# Shaping a minibinder against a Mucilaginibacter DUF4251 protein

Our starting design was a 64-residue minibinder that rested a helix and a strand against its target, a DUF4251 domain-containing protein from an unclassified Mucilaginibacter.

The target sequence: MDVKQLFTALTLLLVSNIGWAQKNESDQIYCTALQQYTLSIDTFYSKYSNNKGAKVKEIFLQKPEFVDSIPSIVNGYTIILITSANQRKLYKDHRNRLTHTIMFPLTNKGSELFITITPYRGELKRNNYTLGVSDGTTIYFKFDCEKQTYVVDKVKNWGI

The starting binder: MADVVENILQILEEKDIESIEFERDSDSIMMAIIRFKDGEYNYTVKFFLSPDEFEEAKEKLKSS

Predicted structure:
């Protein structure tokens, strides 16, 4: 085996391990984004006290195809996944209105690394879904050299 | 770039869009309206934008 073949074999082994580690880190970063999102909505609710009947902590999250697993509970919120199979039933069970939450893929633009989570005000009429959005949350990440992993840099709640 | 404009662009990248329209809702609130189909369902996504966000969205779509 010449040096070129040895280097290629070592590179493939490193890429395989990096791929596995990146997949694990990928799922973890989305869990972290969801945790930050739930903290943002907790802050909003703590300012505006709810009566007992309005304290149900549920998030209807469109199942992200780019994440292998989503925890069923995040910061005390139950995560209910919206799939093509259950979406109509979920809307029907909630008077044809649902806060239809979408988490977008990790994005790298303009030297910023971020995940956006947007609560859409969804309504179903016949075969028509209308999703209205006026706000959202963007979670920014940076690499922490001491921890050797990505950490939250800032959280921006946006909207009119 | 405003975060809501980035969110519009993310939807445009993720879905096969039938149309995008820009409307004035009032003097201070504008809309971007995105339509697409997914299976047998029609989707209408309405973004409520400030005038500045509205102009930025129109500019970004023109350049892309």
């Amino acid at each position: 085996m010449d040096v070129k073949q040895l280097f290629t074999a070592l590179t493939l082994l490193l890429v395989s391990n990096i791929g596995w580690a990146q997949k694990n880190e990928s799922d973890q970063i989305y869990c972290t984004a969801l945790q930050q999102y739930t903290l943002s909505i907790d802050t909003f609710y703590s300012k505006y006290s709810n009566n007992k009947g309005a304290k149900v902590k549920e998030i209807f999250l469109q199942k992200p195809e780019f994440v292998d697993s989503i925890p069923s509970i995040v910061n005390g919120y139950t995560i209910i996944l919206i799939t093509s199979a259950n979406q109509r039933k979920l809307y029907k069970d909630h008077r044809n209105r649902l806060t239809h939450t979408i988490m977008f893929p990790l994005t790298n633009k303009g030297s910023e690394l971020f995940i956006t989570i947007t609560p859409y005000r969804g309504e179903l009429k016949r075969n028509n879904y209308t999703l209205g959005v006026s706000d959202g949350t963007t979670i920014y990440f940076k690499f922490d050299c001491e921890k050797q992993t990505y950490v939250v840099d800032k959280v921006k709640n946006w909207g009119i | 770039m405003a975060d809501v404009v980035e969110n519009i662009l993310q939807i445009l990248e993720e879905k096969d869009i039938e149309s995008i329209e820009f409307e004035r809702d009032s003097d201070s609130i504008m809309m971007a309206i995105i339509r697409f189909k997914d299976g047998e369902y029609n989707y209408t996504v309405k973004f409520f934008l400030s005038p500045d966000e509205f102009e930025e969205a129109k500019e970004k779509l023109k350049s892309s």

Every structure and binding effect described here was computed, not measured.

The binder's third strand, from Tyr41 to Phe48, paired backbone to backbone with the target stretch from Asn127 to Val133. Its first helix lay across the target's aromatic residues Phe104, Tyr120 and Trp158.

Each mutant was made from the best design so far and compared with it, and its substitutions were kept only if predicted binding improved. As we go, substitutions always refer to the binder, and any residue numbered above 64 belongs to the target.

## 1. Q10M, E14M and K46D

In the binder's helix, Gln10 touched Phe104 and hydrogen-bonded to Thr107, while Glu14 grazed Phe104. On its strand, Lys46 lay against Thr130 and paired with Leu131 and Val133. Together, these substitutions probably impaired binding, according to the prediction.

Both methionines found contacts around Phe104. Asp46 kept the backbone pairing but no longer reached Thr130. Losing that contact and the Thr107 bond may have outweighed the added nonpolar surface.

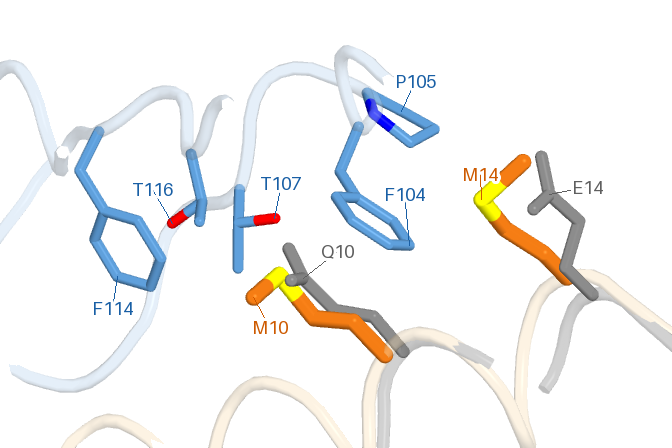
Q10M and E14M are shown near target Phe104, Pro105 and Thr107, with old side chains gray, new ones orange and target residues blue. In every panel, a dashed line is a polar contact in that particular model; the description keeps to bonds found in a majority of the models.

## 2. V4F, Y43F and T44E

The binder's Val4 touched Trp158, Tyr43 hydrogen-bonded to Gln87 and leaned on Tyr129, and Thr44 paired with Tyr129 and Leu131. The direction of predicted binding was steeply downward.

Phe4 reached more of the target, and Glu44 stayed paired. But Phe43, lacking a hydroxyl, lost the Gln87 bond, and binder Phe48 lost its backbone bond to Val133. Either loss could have mattered.

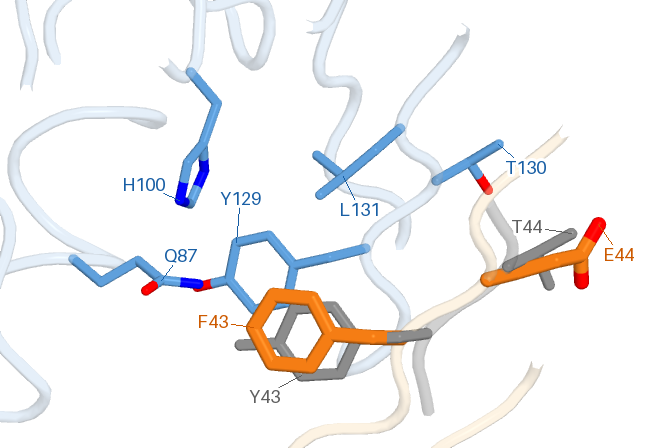
Y43F and T44E are shown with target Gln87, Tyr129 and Leu131.

## 3. Q10H, F47L and F48L

At the end of the binder's strand, Phe47 touched Val133, and Phe48 bonded to that residue's backbone while covering Gly132 and Ser134. Gln10 met Phe104 and Thr107. With these substitutions in place, modelled binding was far weaker than for the best design so far.

His10 held no lasting contact, Leu47 only grazed the target, and Leu48 touched Ile160 instead of pairing with Val133. The end of the strand had apparently loosened.

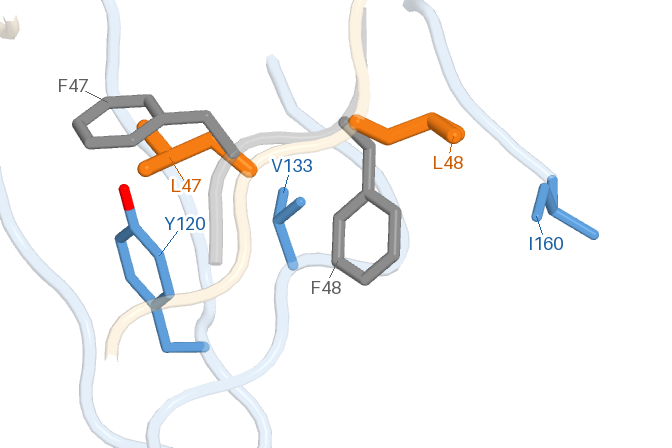
F48L and F47L are shown near target Tyr120, Val133 and Ile160, with the old binder laid onto the new pose.

## 4. T44S, V45R and L49S

The binder's Thr44 paired with the target strand, Val45 nestled against Tyr120 and Leu131, and Leu49 had no regular partner. Once these substitutions were introduced, the design became a much weaker binder in the prediction.

It could not be placed reliably on the target, so we have no new contacts to read. One plausible cause was the long, charged arginine at a largely nonpolar site.

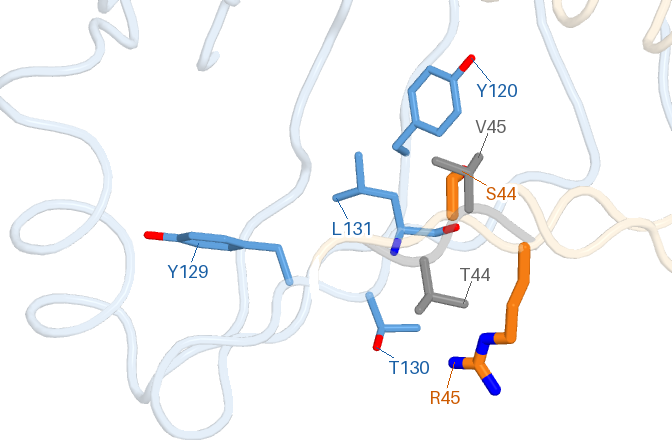
V45R and T44S are shown near target Tyr120, Tyr129 and Leu131, with the mutant laid onto the earlier design's pose.

## 5. E14D, Y41W and T44V

Here the binder's Glu14 skimmed Phe104, Tyr41 rested on Asn127 and Tyr129, and Thr44 supplied backbone bonds. These substitutions were predicted to impair binding.

Trp41 added a contact with Arg88 and Val44 with Thr130, while Asp14 fell out of reach and binder Phe48 left Ser134. With gains set against such modest losses, the contacts offered no clear explanation.

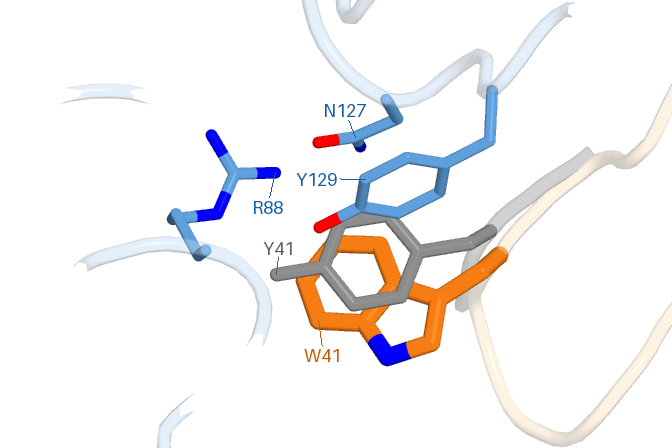
Y41W is shown with target Arg88, Asn127 and Tyr129.

## 6. Y43K, V45A and K46Y

In the middle of the binder's strand, Tyr43 engaged Gln87 and Tyr129, Val45 met Tyr120 and Leu131, and Lys46 lay on Thr130. Computed binding went sharply down.

Lys43 hydrogen-bonded to the target's Gln62 and Gln87 but gave up Tyr129. Ala45 scarcely reached Leu131, whereas Tyr46 preserved the old contacts. The new polar bonds probably could not make up for the nonpolar contact lost at positions 43 and 45.

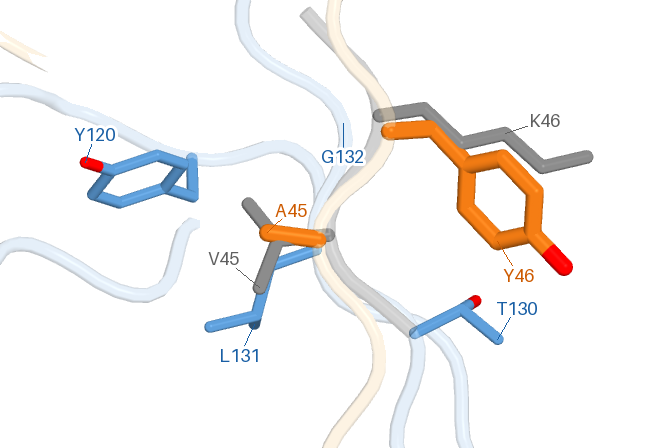
K46Y and V45A are shown with target Tyr120, Thr130 and Leu131.

## 7. D3Q, N7D and Y41D

The binder's Asp3 bonded to Tyr140, touched Trp158 and formed a salt bridge with Lys156. Asn7 hydrogen-bonded to Thr118 and Tyr120, and Tyr41 rested on Asn127 and Tyr129. With these substitutions in place, predicted binding was about the same as for the best design so far.

Gln3 lost the Lys156 salt bridge, Asp41 gained one with Arg88, and Asp7 kept the bond to Thr118 but not Tyr120. Gains and losses may have cancelled, and the starting design stayed.

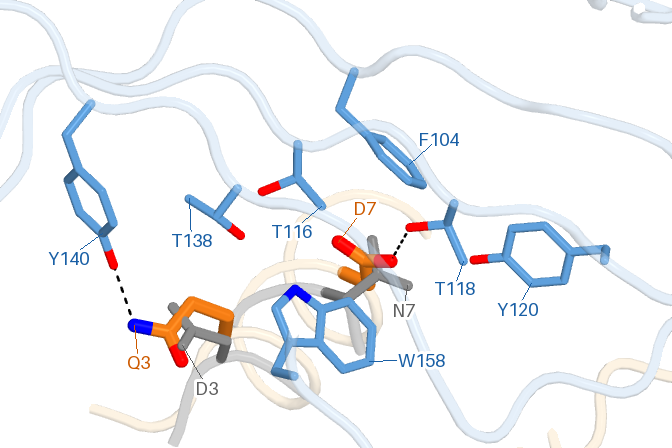
N7D and D3Q are shown with target Thr118, Tyr120, Tyr140 and Trp158.

## 8. E40G, Y41L and F47L

The binder's Glu40, in a loop, brushed Asn127; Tyr41 touched Asn127 and Tyr129; and Phe47 touched Val133. Once substituted, the design was predicted to be neither a tighter nor a weaker binder.

Gly40 made no lasting contact, Leu41 met Ser84, Gln87 and Tyr129, and Leu47 retained Val133. Leucine seemed an adequate nonpolar stand-in for both rings here, which suggests that F47L alone did not explain mutant 3.

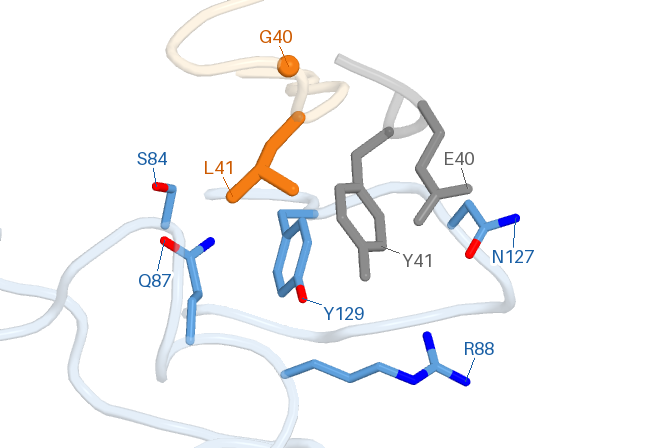
Y41L and E40G are shown with target Ser84, Gln87, Asn127 and Tyr129.

## 9. D3W, E13Y and F48L

The binder's Asp3 engaged Tyr140, Lys156 and Trp158, Glu13 had no consistent contact, and Phe48 held Gly132 through Ser134. This combination probably impaired binding, as modelled.

Trp3 kept only Trp158, and Tyr13 found no partner. As in mutant 3, Leu48 touched Ile160 and lost the Val133 backbone bond. The likely cost lay there, in the lost polar contacts at position 3, or in both.

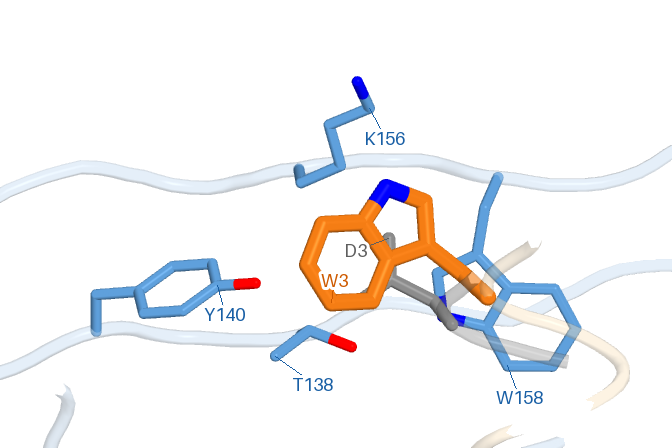
D3W is shown with target Tyr140, Lys156 and Trp158.

## 10. V4I, E6Q and N7D

Along the binder's helix, Val4 touched Trp158, Glu6 met Phe114 and formed a salt bridge with Lys109, and Asn7 bonded to Thr118 and Tyr120. The direction of predicted binding was upward, and this mutant became the best design so far.

Ile4 reached Ser134 as well as Trp158, and Gln6 held Lys109 through a hydrogen bond. Asp7 kept its bonds and sat more snugly on Thr118; a carboxylate suits such hydroxyl partners. A closer helix fit may explain the gain, but N7D also appeared in the neutral mutant 7, and no substitution can take sole credit.

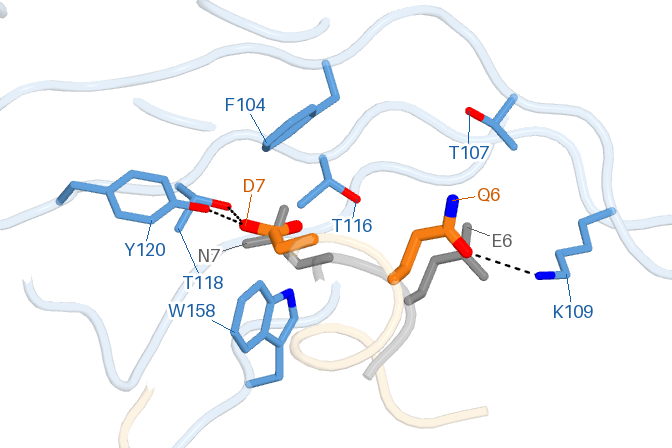
N7D and E6Q are shown with target Lys109, Thr118, Tyr120 and Trp158.

## 11. I4M, D7S and N42D

The binder's Ile4 now touched Ser134 and Trp158, and Asp7 bonded to Thr118 and Tyr120. Asn42 paired with the target's backbone and hydrogen-bonded to Asn128. With these substitutions in place, expected binding was far weaker than for the best design so far.

Met4 kept its neighbours and added Val133, but Ser7 hardly reached the target, and Asp42 lost the Asn128 bond. Serine was probably too short for the hydroxyls that aspartate had engaged.

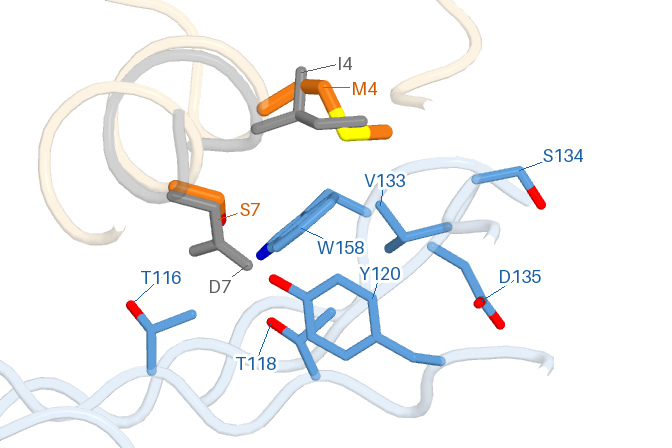
D7S and I4M are shown with target Thr118, Tyr120, Val133 and Trp158.

## 12. Y41M, Y43Q and F47W

These were all aromatic positions on the binder: Tyr41 against Asn127 and Tyr129, Tyr43 against Gln87 and Tyr129, and Phe47 against Tyr120 and Val133. Once they were changed, the design became a much weaker predicted binder.

Met41 and Gln43 retained only Tyr129, and Trp47 only Val133. Each had shed a partner, which likely loosened the strand's hold along its length.

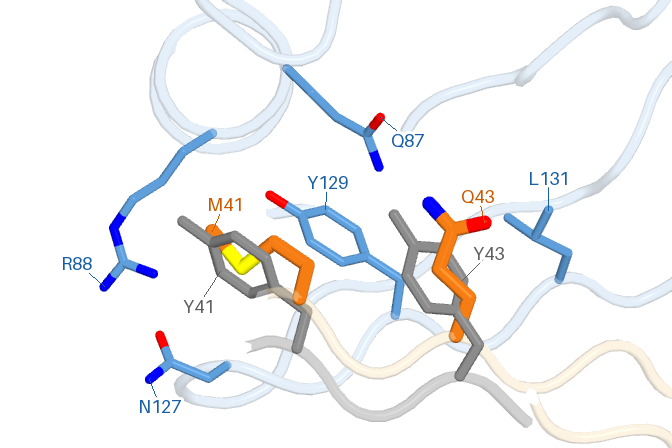
Y41M and Y43Q are shown with target Gln87, Asn127 and Tyr129.

## 13. D3E, I11M and L49F

The binder's Asp3 engaged Thr138, Lys156 and Trp158, Ile11 leaned on Tyr120, and Leu49 brushed Ile160. The prediction was that these substitutions impaired binding.

Glu3 kept the Lys156 salt bridge and bonded to Tyr140 instead of Thr138, while Phe49 remained peripheral. Met11 only grazed Tyr120, and binder Ile4 and Asp7 also lost some contact, suggesting a less well seated helix.

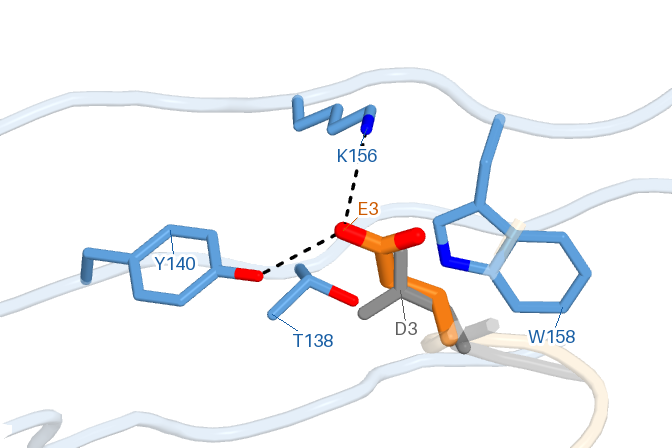
D3E is shown with target Thr138, Tyr140 and Lys156.

## 14. Q10Y, T44Q and V45I

At this point the binder's Gln10 touched only Phe104. Thr44 paired with Tyr129 and Leu131, and Val45 met Tyr120 and Leu131. Computed binding moved upward, and this mutant was carried forward as the best design so far.

Tyr10 set its ring against Phe104 and hydrogen-bonded to Thr107. Gln44 kept the pairing, and Ile45 offered a slightly larger side chain to the same neighbours. Elsewhere, binder Met1 engaged Glu112, Tyr140 and Lys154, while Asp3 released Thr138 and Lys156. Tyrosine's dual role, a fuller fit at position 45 and the rearranged terminus could each have contributed.

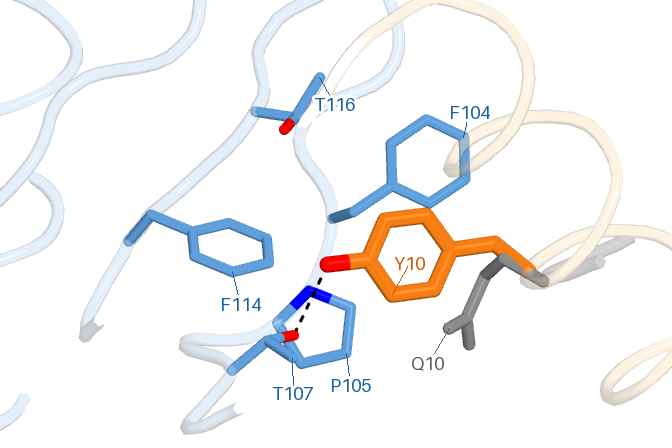
Q10Y is shown with target Phe104, Pro105 and Thr107.

## 15. Y10N, K15Y and Y43I

The binder's Tyr10 held Phe104 and Thr107, Lys15 had no settled partner, and Tyr43 held Gln87 and Tyr129. With these substitutions in place, modelled binding was far weaker than for the best design so far.

The binder shifted on the target. Asn10 disengaged, Ile43 lost the Gln87 bond, and Tyr15 met the target's Leu6 and Ala9. Removing both tyrosines may have cost the binder its anchoring.

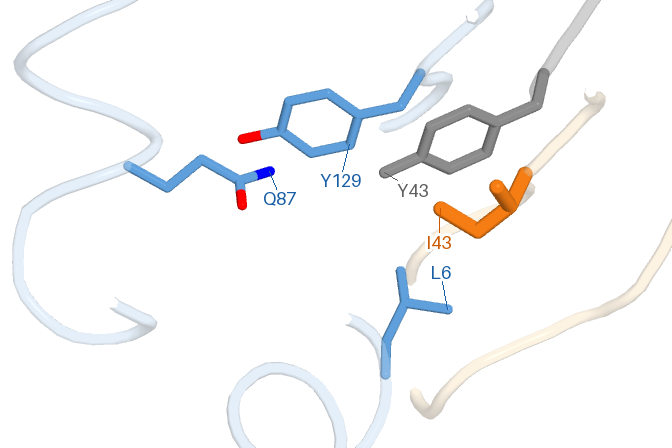
Y43I is shown with target Leu6, Gln87 and Tyr129.

## 16. D3E, Y10F and L49V

The binder's Asp3 now touched only Trp158, Tyr10 engaged Phe104 and Thr107, and Leu49 skimmed Ile160. Once these substitutions were introduced, the design was expected to be a much weaker binder.

Glu3 gained a bond to Tyr140 and a salt bridge with Lys156, but binder Met1 lost Glu112, Tyr140 and Lys154. Phe10 touched Thr107 without bonding to it, and Val49 changed little. The missing hydroxyl and the disturbed terminus were both plausible causes.

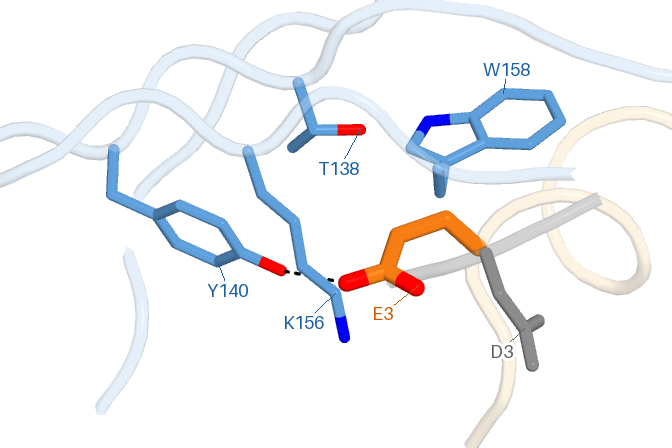
D3E is shown with target Thr138, Tyr140, Lys156 and Trp158.

## 17. A2Q, L9D and Y41L

The binder's Ala2 was tucked against Phe114 and Thr138, its backbone bonded to Tyr140 and Lys156. Leu9 grazed Lys109, and Tyr41 rested on Asn127 and Tyr129. These substitutions were predicted to impair binding severely.

Gln2 merely brushed Lys109, and binder Met1 lost its hold on Glu112, Tyr140 and Lys154. Asp9 had no stable contact, and Leu41 only faint ones. Y41L had been tolerated in mutant 8, so one reading is that glutamine was too large for alanine's niche.

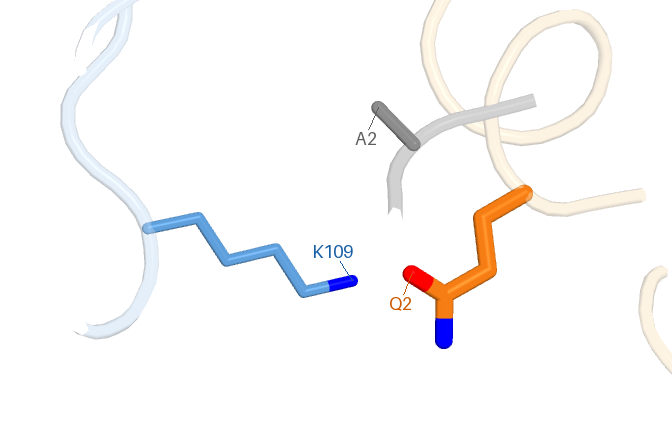
A2Q is shown near target Lys109, with the old binder laid onto the new pose.

## 18. M1V, I4F and I45W

The binder's Met1 engaged Glu112, Tyr140, Lys154 and Lys156; Ile4 touched Val133, Ser134 and Trp158; and Ile45 met Tyr120 and Leu131. The direction of predicted binding was strongly downward.

Phe4 kept the same partners, and Trp45 added Ile102. But Val1 scarcely met the target, and binder Ala2 lost its backbone bonds. The released terminus may have been responsible, though the bulky rings could also have strained the fit.

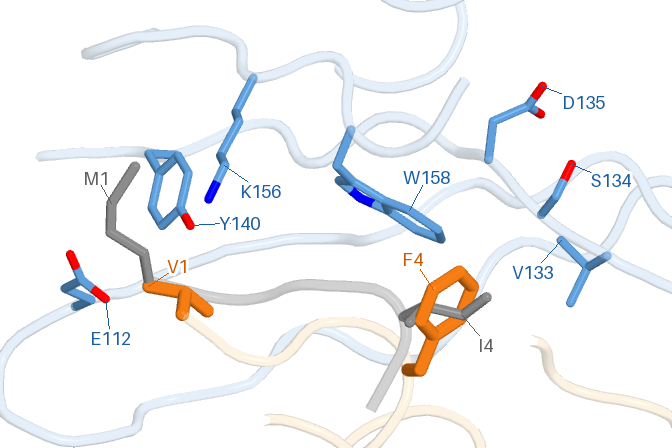
I4F and M1V are shown with target Glu112, Val133, Tyr140 and Trp158.

## The design we ended with

The best design overall was mutant 14, carrying V4I, E6Q, N7D, Q10Y, T44Q and V45I. Its predicted binding was far better than that of the starting design, and its interface was modelled with confidence.

The final binder: MADIVQDILYILEEKDIESIEFERDSDSIMMAIIRFKDGEYNYQIKFFLSPDEFEEAKEKLKSS

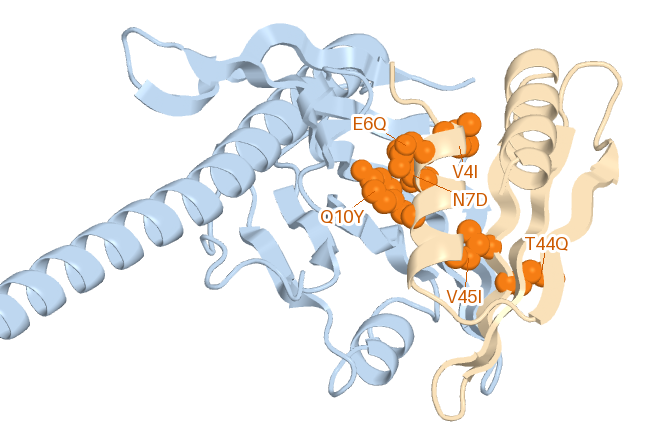
The whole final complex is shown with the target pale blue, the binder pale orange and the side chains that differ from the start as orange spheres.

## What this target wants from a binder

Because substitutions always came in groups, the preferences of single positions remain inferences.

First, the predictions favored a binder strand paired with the target from Asn127 to Val133. They favored tyrosine at position 43, with its ring on Tyr129 and its hydroxyl at Gln87; every mutant that replaced it fared far worse. Position 45 suited valine or isoleucine against Tyr120 and Leu131, whereas alanine, arginine and tryptophan each accompanied a large predicted loss. Phenylalanine was preferred to leucine at 48, while positions 41, 44 and 47 accepted some changes.

Second, they favored a helix with a branched nonpolar residue such as isoleucine at position 4 beside Trp158, aspartate or asparagine at 7 reaching Thr118 and Tyr120, and tyrosine at 10 spanning Phe104 and Thr107.

Finally, they favored a terminus held close to Tyr140, with methionine at position 1 and a small alanine at 2. On this evidence, avoid dislodging that terminus, removing the hydroxyls at 10 and 43, or adding bulk simply to touch more of the target.